Antibody Fv design against a Thermovibrio gamma-glutamylcyclotransferase family protein

The binder covers a patch of the target made of two short helical stretches and the loops around them, a surface that mixes aromatic and aliphatic side chains with acidic ones. The binder is an antibody Fv, with a heavy chain (HC) and a light chain (LC). All structures and effects on binding described here come from computational prediction, not from measurement.

Target sequence, possibly one domain of the protein: MRELVFVYGTLKRGFWNNALLKRARFIGKGITLEKFKLYTVGFPYAVPDEEGLPLKGEVYEVDEKTLLELDNLEGYPIHYKRKRVKVKLNTRKEVEALMYYRKEPKGTPVPPKGKFFVWEGE

Starting design: VH: QVQLQQPGAELVRPGASVKLSCKASGYTFTYYDMNWFKQRPDQGLEWIGRISPLYGYAHYNQKFKDKAILTVDRSSSTAYMQLSSLTSEDSAVYYCTRMPTELFIDEGKEYWGQGTSVTVSS VL: DVVMTQTPLSLPVSLGDQASISCRSSQTLLKKGGPNFLHWYLQKPGQSPKLLIYKVSNRASGVPDRFSGSGSGTDFTLKISRVEAEDLGVYFCSQRTVLSITFGGGTKLEIK

Backbone model:
Amino acid sequence: MRELVFVYGTLKRGFWNNALLKRARFIGKGITLEKFKLYTVGFPYAVPDEEGLPLKGEVYEVDEKTLLELDNLEGYPIHYKRKRVKVKLNTRKEVEALMYYRKEPKGTPVPPKGKFFVWEGE
Amino acid sequence: QVQLQQPGAELVRPGASVKLSCKASGYTFTYYDMNWFKQRPDQGLEWIGRISPLYGYAHYNQKFKDKAILTVDRSSSTAYMQLSSLTSEDSAVYYCTRMPTELFIDEGKEYWGQGTSVTVSS
Amino acid sequence: DVVMTQTPLSLPVSLGDQASISCRSSQTLLKKGGPNFLHWYLQKPGQSPKLLIYKVSNRASGVPDRFSGSGSGTDFTLKISRVEAEDLGVYFCSQRTVLSITFGGGTKLEIK
Repeated sequence: MRELVFVYGTLKRGFWNNALLKRARFIGKGITLEKFKLYTVGFPYAVPDEEGLPLKGEVYEVDEKTLLELDNLEGYPIHYKRKRVKVKLNTRKEVEALMYYRKEPKGTPVPPKGKFFVWEGE
Repeated sequence: QVQLQQPGAELVRPGASVKLSCKASGYTFTYYDMNWFKQRPDQGLEWIGRISPLYGYAHYNQKFKDKAILTVDRSSSTAYMQLSSLTSEDSAVYYCTRMPTELFIDEGKEYWGQGTSVTVSS
Repeated sequence: DVVMTQTPLSLPVSLGDQASISCRSSQTLLKKGGPNFLHWYLQKPGQSPKLLIYKVSNRASGVPDRFSGSGSGTDFTLKISRVEAEDLGVYFCSQRTVLSITFGGGTKLEIK
């Protein structure tokens, strides 16, 4: 089974965990419809928050093997949770994708960039 | 105290298989990948692969994908590596290693077993 | 595969000397928004390798400040400001990604 995964941190193109997505098909860049706040402890994580902003990231199509490697990287379900979110792609198409997130904030808040959060590195 | 206990030596015949063990203690076994390395005399270290104890999923160096099988037994906190179709090229010291993970921010801490010396002799 | 090349292969020193070991990668280790994942290890005779420096320049726990690392991209250096007897052994550089770990061939630090 193939799944869509939305990534917003170290798994994005050019960042140091993107190699786990080497067999994945890049679908596009997009922004979540749901609002989040973004935090860092040297790598980013998102917390659902109605007072937050949409989160900018990338969508990949992954096979089951790749999803297991992502789950392992993220320590799912112990450290990160995973849920389906709606993402508006830059092509304006809406998709549903799996996203890793935390329930509770920790670390330093990442300031917003205009009307959204985006992580560009430390 | 984190410890990775490996048997000291294994003597095996060409063409046979051997199953090397790495018993972990002093930490939660499912929270970290277990990595395996090969070191021959007067040669550098080679990474064989890693296994997630949480999911039982292994990722291999392409060179070793037909040589090694990585498994875990979560109930005994033990990782295993089976080496098959042994030749003199497989005579080496084999290490298991717990490396840092981003999830715990334990940079600068790595733990290595003492190594198992495998000798392939007719 | 990222090939790591170390020089020199052997480095004879007197105690108290400064030592310098070079490591070159076949591909840039520079990643967008993050550190170079280049690490240094020391293996003393009869022992497992021990992490000395991670991410180019960060000393691992318990490593004396006479050890320092520098570099970026493809060229990296480990320096020991004043060699002590406990520093003797084989030094390895290593690069790490989530898919691959490769090591240099080693540099033996030994007494003249």

Numbering runs sequentially along each chain and follows no antibody scheme. Binder residues carry HC or LC, and all others belong to the target. Each candidate is made from, and compared with, the working design, meaning the best one so far.

As for HC D33N, in CDR-H1, the binder ends up with better predicted binding. The aspartate forms a hydrogen bond with N72, whereas the asparagine only grazes it, so the contacts do not explain the gain. Removing a negative charge near an acidic helix may help. The replacement enters the working design.

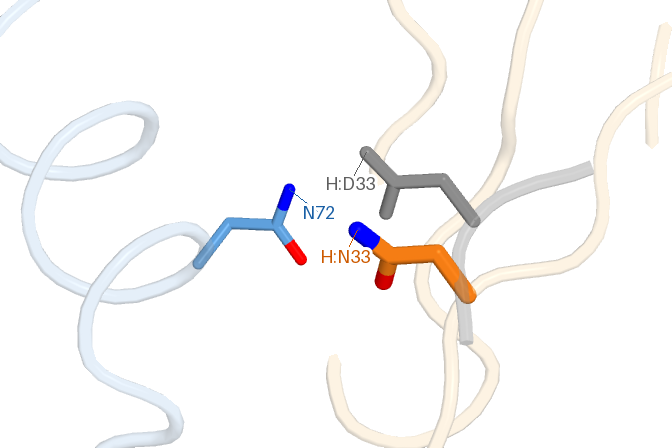
HC D33N beside N72, with the old side chain in gray, the new one in orange and the target in blue. Only one of the repeated predictions is pictured each time, with dashes for its possible hydrogen bonds; the text follows the consensus of the predictions, so the two can differ.

The LC F37L candidate, in CDR-L1, is set against the working design, and its predicted binding is inferior. Both side chains rest on W16, but with leucine, LC K32 loses touch with G14. An aromatic ring probably supports the tryptophan and the surrounding binder loop better. LC F37 stays.

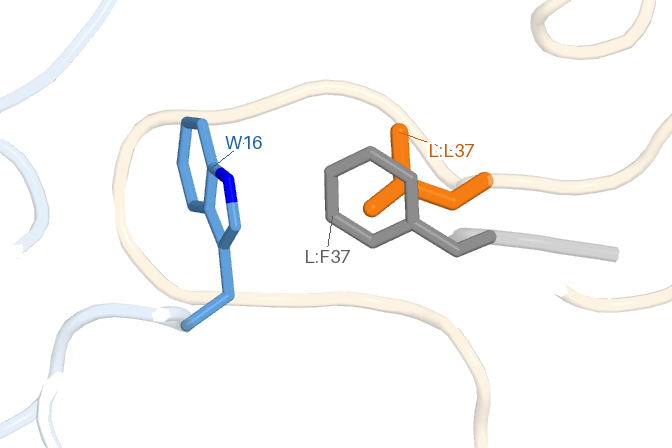
LC F37L next to W16.

HC Y55V, in CDR-H2, leaves an equally good binder in the model. The tyrosine lies against D71 and N72 and hydrogen-bonds to the Y76 backbone. Valine meets L68 instead, while HC S52 settles against N72. The new packing may offset what is lost, and the replacement is not adopted.

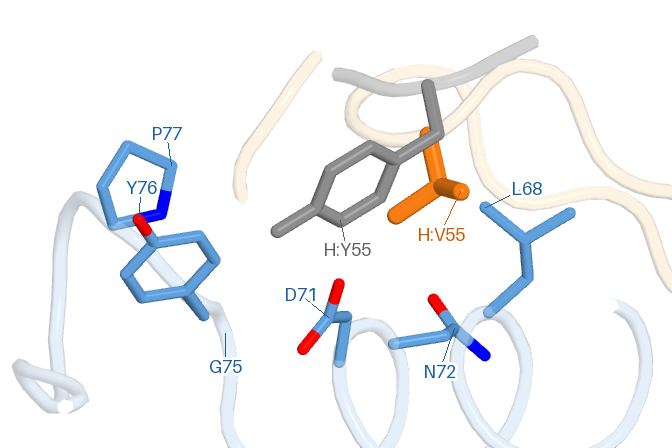
HC Y55V among L68, D71, N72 and Y76.

When LC G33K, in CDR-L1, is compared with the working design, its predicted binding is judged equivalent. Glycine makes a backbone-to-backbone hydrogen bond with E122. Lysine instead lies against E120 and bonds to its backbone, and HC Y57 gains contact with K65. This looks like an even trade, and the glycine remains.

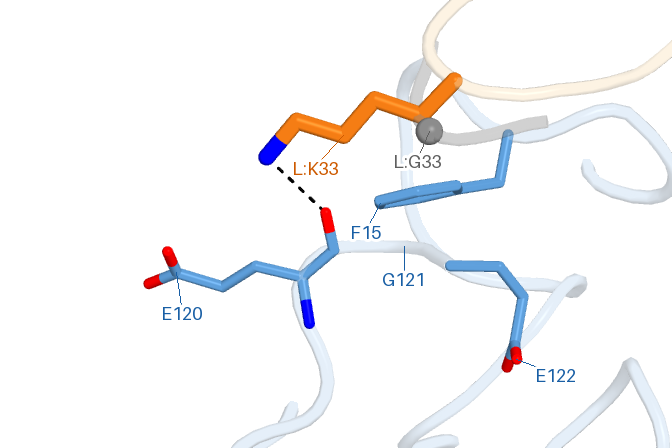
LC G33K near E120, G121 and E122.

Taken together, HC L103F and HC K109M, both in CDR-H3, are expected to make binding far weaker. Neither original residue holds a steady target contact in this comparison, and the candidate cannot be placed on the target with confidence. Contacts therefore offer no explanation, and neither replacement can be singled out. Both are dropped.

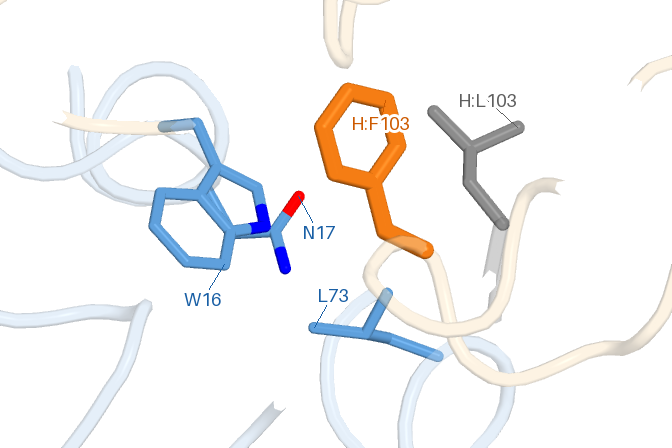
HC L103F laid onto the earlier design's pose, near W16, N17 and L73.

With LC K32W, in CDR-L1, the binder ends up binding worse in the prediction. Lysine lies along G14 and F15. Tryptophan keeps only F15, and the neighbouring LC K31 comes away from W16. A slender, flexible side chain seems to fit this loop better than a bulky ring, so the lysine stays.

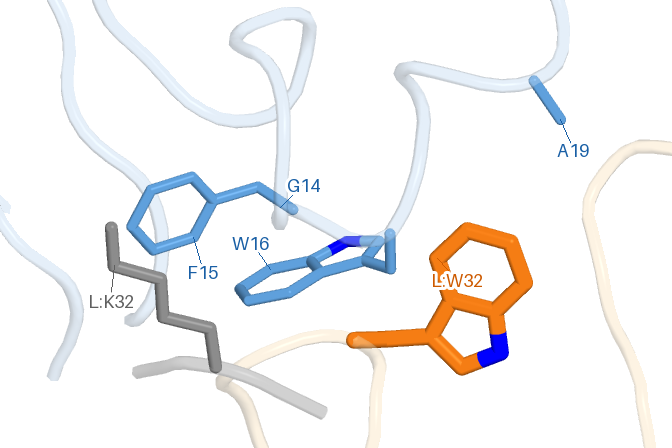
LC K32W near G14, F15 and W16, with the old binder laid onto the new pose.

Set against the working design, HC S52W in CDR-H2 shows superior predicted binding. Serine offers a hydrogen bond to N72, while tryptophan covers both N72 and G75. HC N33 now bonds to N72 and HC L103 reaches L73, although HC Y55 loses its packing on D71 and N72. Glycine leaves the target backbone exposed, which plausibly suits a broad, flat ring. The replacement is carried forward.

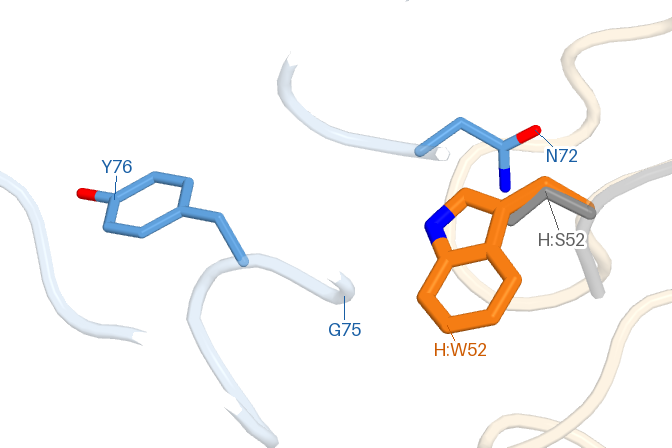
HC S52W with N72, G75 and Y76.

HC Y55P leaves a weaker binder, according to the model. The hydrogen bond to the Y76 backbone disappears, and proline finds no lasting contact. Valine gave up the same bond without penalty, so the likelier cause is the lack of substitute packing or proline's constraint on the loop. The tyrosine is kept.

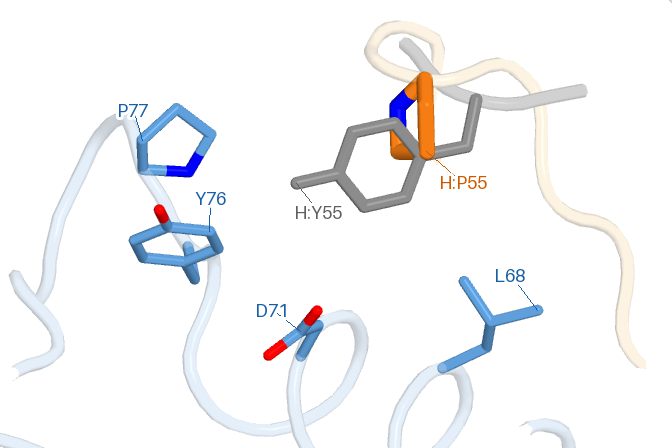
HC Y55P near L68, D71, Y76 and P77.

The candidate combining HC W52L with LC V98F, in CDR-L3, is judged far worse in predicted binding. Leucine retains N72 but uncovers G75. Phenylalanine keeps the valine's contact with L20 and adds N72 and L73. Elsewhere, HC L103 gains F43 and LC L99 gains L20, but heavy-chain contacts with L68, I78 and H79 vanish. The binder may be shifting its seat, though either replacement could be responsible. Neither is kept.

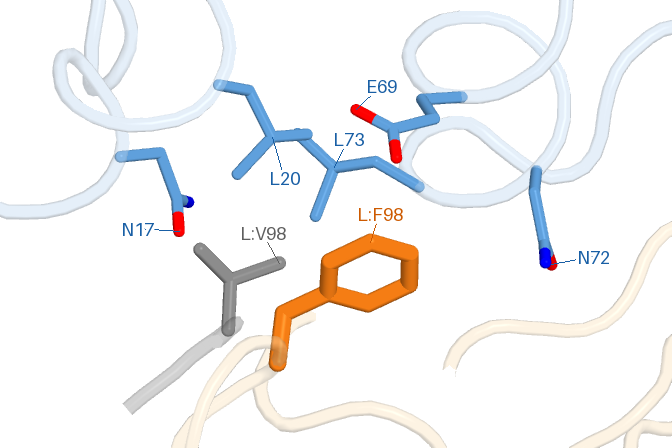
LC V98F among N17, L20, N72 and L73.

As a pair, HC Y55F and LC F37D are expected to bind the target less tightly. Without the hydroxyl, HC F55 loses the Y76 backbone bond and only brushes L68, Y76 and P77. LC D37 no longer holds W16, and binder contacts with G14, V41 and L73 also go. A carboxylate is probably a poor partner for W16, but the two effects cannot be separated. The working design stands.

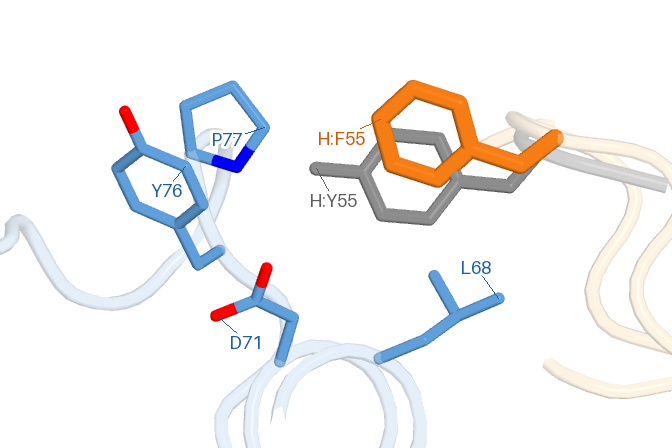
HC Y55F near L68, Y76 and P77.

As for HC N33P, predicted binding ends up worse. Proline cannot reproduce the asparagine's hydrogen bond to N72 and has no stable target contact. HC L54 also leaves I78, and HC I105 leaves V41, suggesting a disturbance that spreads to neighbouring loops. The asparagine stays.

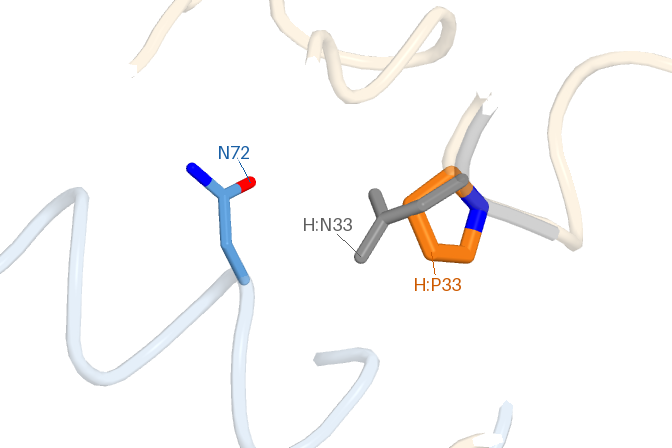
HC N33P beside N72.

HC L103K with HC F104Y is set against the working design and proves inferior in predicted binding. Leucine touches L73, E74, H79 and Y80, and its backbone bonds to H79. Lysine instead meets F43, forms a salt bridge with E74 and bonds to Y80. Tyrosine keeps the phenylalanine's H79 contact, adding F43 and a bond to the E74 backbone. Meanwhile CDR-H2 loses its hold on G75, Y76 and I78. The new polar links apparently fail to repay these losses, and the pair is discarded.

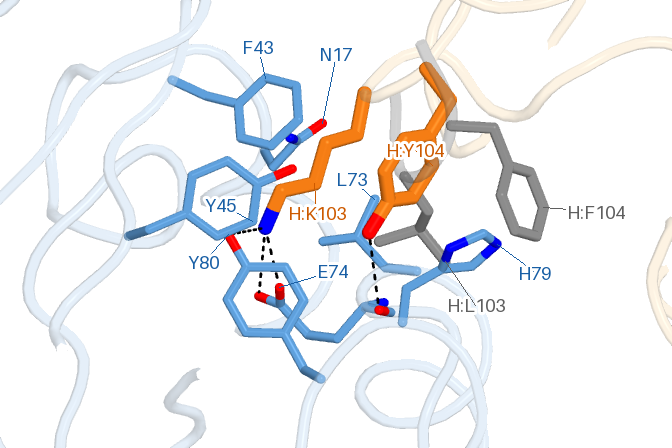
HC L103K and HC F104Y near F43, E74, H79 and Y80, with the old binder laid onto the new pose.

HC E102Q and HC L103W, both in CDR-H3, leave a stronger predicted binder. Glutamine keeps the glutamate's bond to N17 and its packing on F43, but loses the bond to W16. Tryptophan retains E74 and H79, including the backbone bond, and trades L73 and Y80 for G75. HC F104 loosens from H79. Less negative charge and a wider ring could each help, so the credit stays with the pair. Both join the working design.

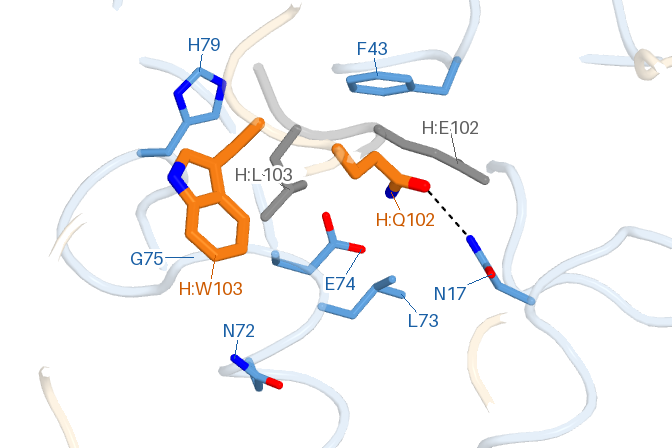
HC E102Q and HC L103W with N17, F43, E74, G75 and H79.

Compared with this working design, HC F104L is judged equivalent in predicted binding. The phenylalanine by now only skims H79, whereas leucine rests against W16 and F43. The added hydrophobic contact brings no evident benefit, and the replacement is not taken up.

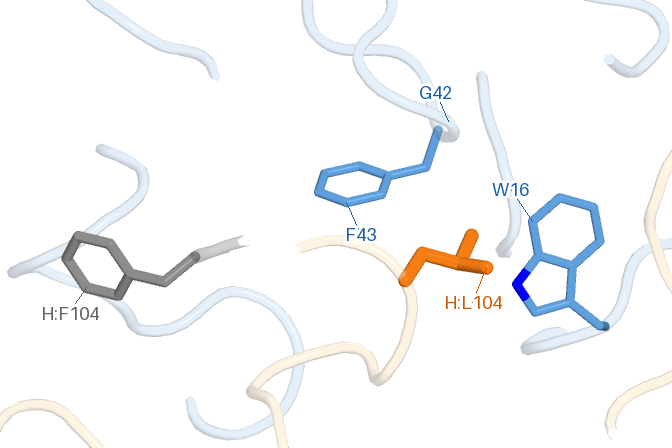
HC F104L near W16 and F43, with the old binder laid onto the new pose.

Together, HC R50W in CDR-H2 and LC S100T in CDR-L3 may well bind as tightly as the working design, going by the model. Arginine's salt bridge with E69 and bond to N72 give way to tryptophan packing on N72. Neither LC S100 nor LC T100 steadily touches the target. New contacts with N17, K22 and K65 may balance the losses, which extend to G75 and Y76. Neither replacement is retained.

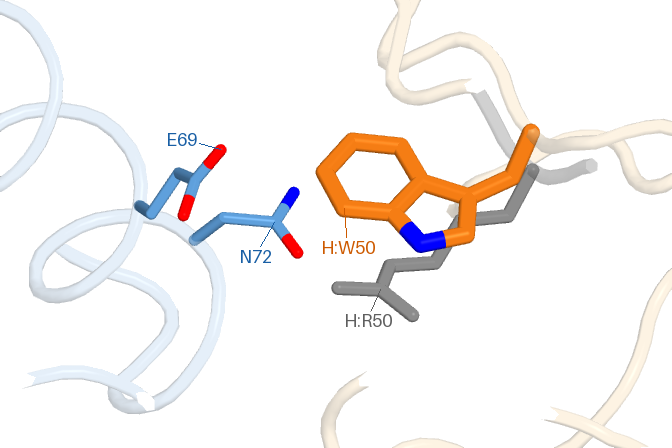
HC R50W beside E69 and N72.

With HC K109M by itself, the binder ends up with worse predicted binding. Neither side chain keeps a target contact, so the effect is presumably indirect, through loop shape or charge. HC Y57 gains K65, but HC R50 loses N72, HC Y55 loses L68 and HC Q102 loses F43. This replacement may thus have contributed to the earlier drop seen with HC L103F. The lysine stays.

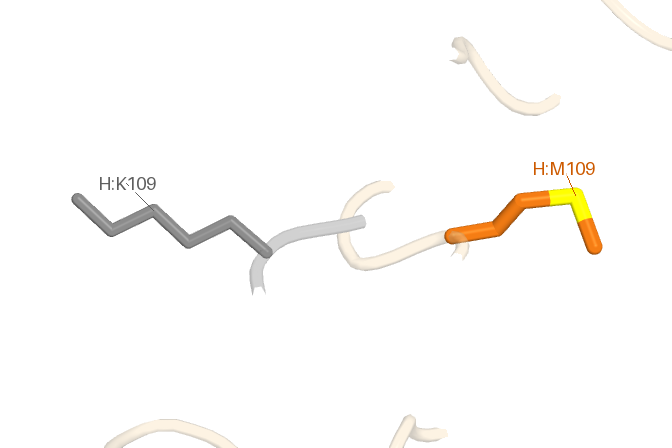
HC K109M, with the old binder laid onto the new pose and no target residue close enough to draw.

HC L54H in CDR-H2, with LC T97N in CDR-L3, is set against the working design, and predicted binding is indistinguishable. Histidine keeps the leucine's contact with I78 and adds P77, while LC position 97 has no steady contact either way. The heavy chain gains further packing on I78 and H79, but HC Y55 loses L68. The exchange appears neutral, and the pair is set aside.

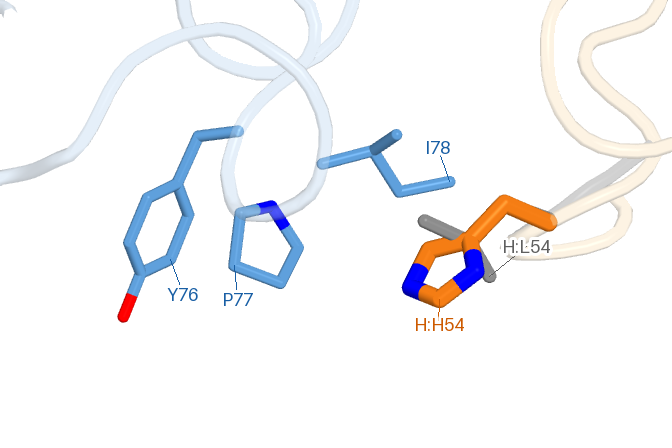
HC L54H near Y76, P77 and I78.

The best design overall carries HC D33N, S52W, E102Q and L103W with an unchanged light chain. It is predicted to bind far better than the starting design, with a confidently modelled interface.

Final design: VH: QVQLQQPGAELVRPGASVKLSCKASGYTFTYYNMNWFKQRPDQGLEWIGRIWPLYGYAHYNQKFKDKAILTVDRSSSTAYMQLSSLTSEDSAVYYCTRMPTQWFIDEGKEYWGQGTSVTVSS VL: DVVMTQTPLSLPVSLGDQASISCRSSQTLLKKGGPNFLHWYLQKPGQSPKLLIYKVSNRASGVPDRFSGSGSGTDFTLKISRVEAEDLGVYFCSQRTVLSITFGGGTKLEIK

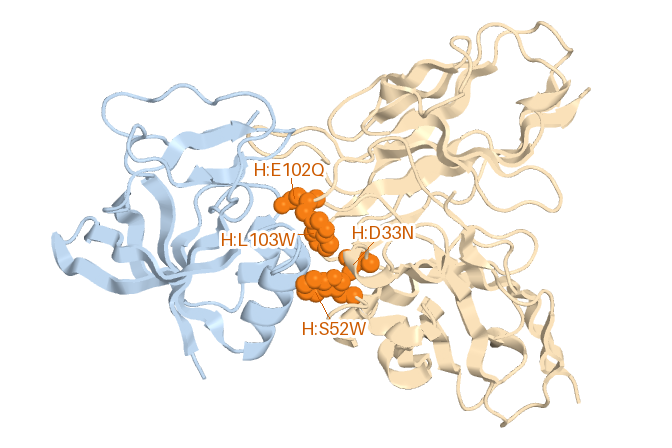
The final complex, with the target in pale blue, the binder in pale orange and the side chains that differ from the start as orange spheres.

On this target, the predictions favor broad aromatic cover from N72 to H79, with polar partners alongside. HC W52 covers N72 and G75, and neutral HC N33 bonds to N72. HC W103 lies over E74, G75 and H79 while HC Q102 meets N17 and F43, though these two are supported only as a pair. HC R50, Y57 and H59 engage E69, and HC Y31 and L54 flank I78. On the light chain, the predictions favor aromatic LC F37 against W16 and slender LC K32 along G14 and F15.

There appears to be latitude at HC 50, 54 and 104 and at LC 33, and valine is tolerated at HC 55. The predictions disfavor proline at HC 33 or 55, leucine at LC 37, tryptophan at LC 32 and methionine at HC 109, even though that position makes no steady contact. They also argue against adding contacts in one place at the expense of the heavy chain's hold from G75 to H79.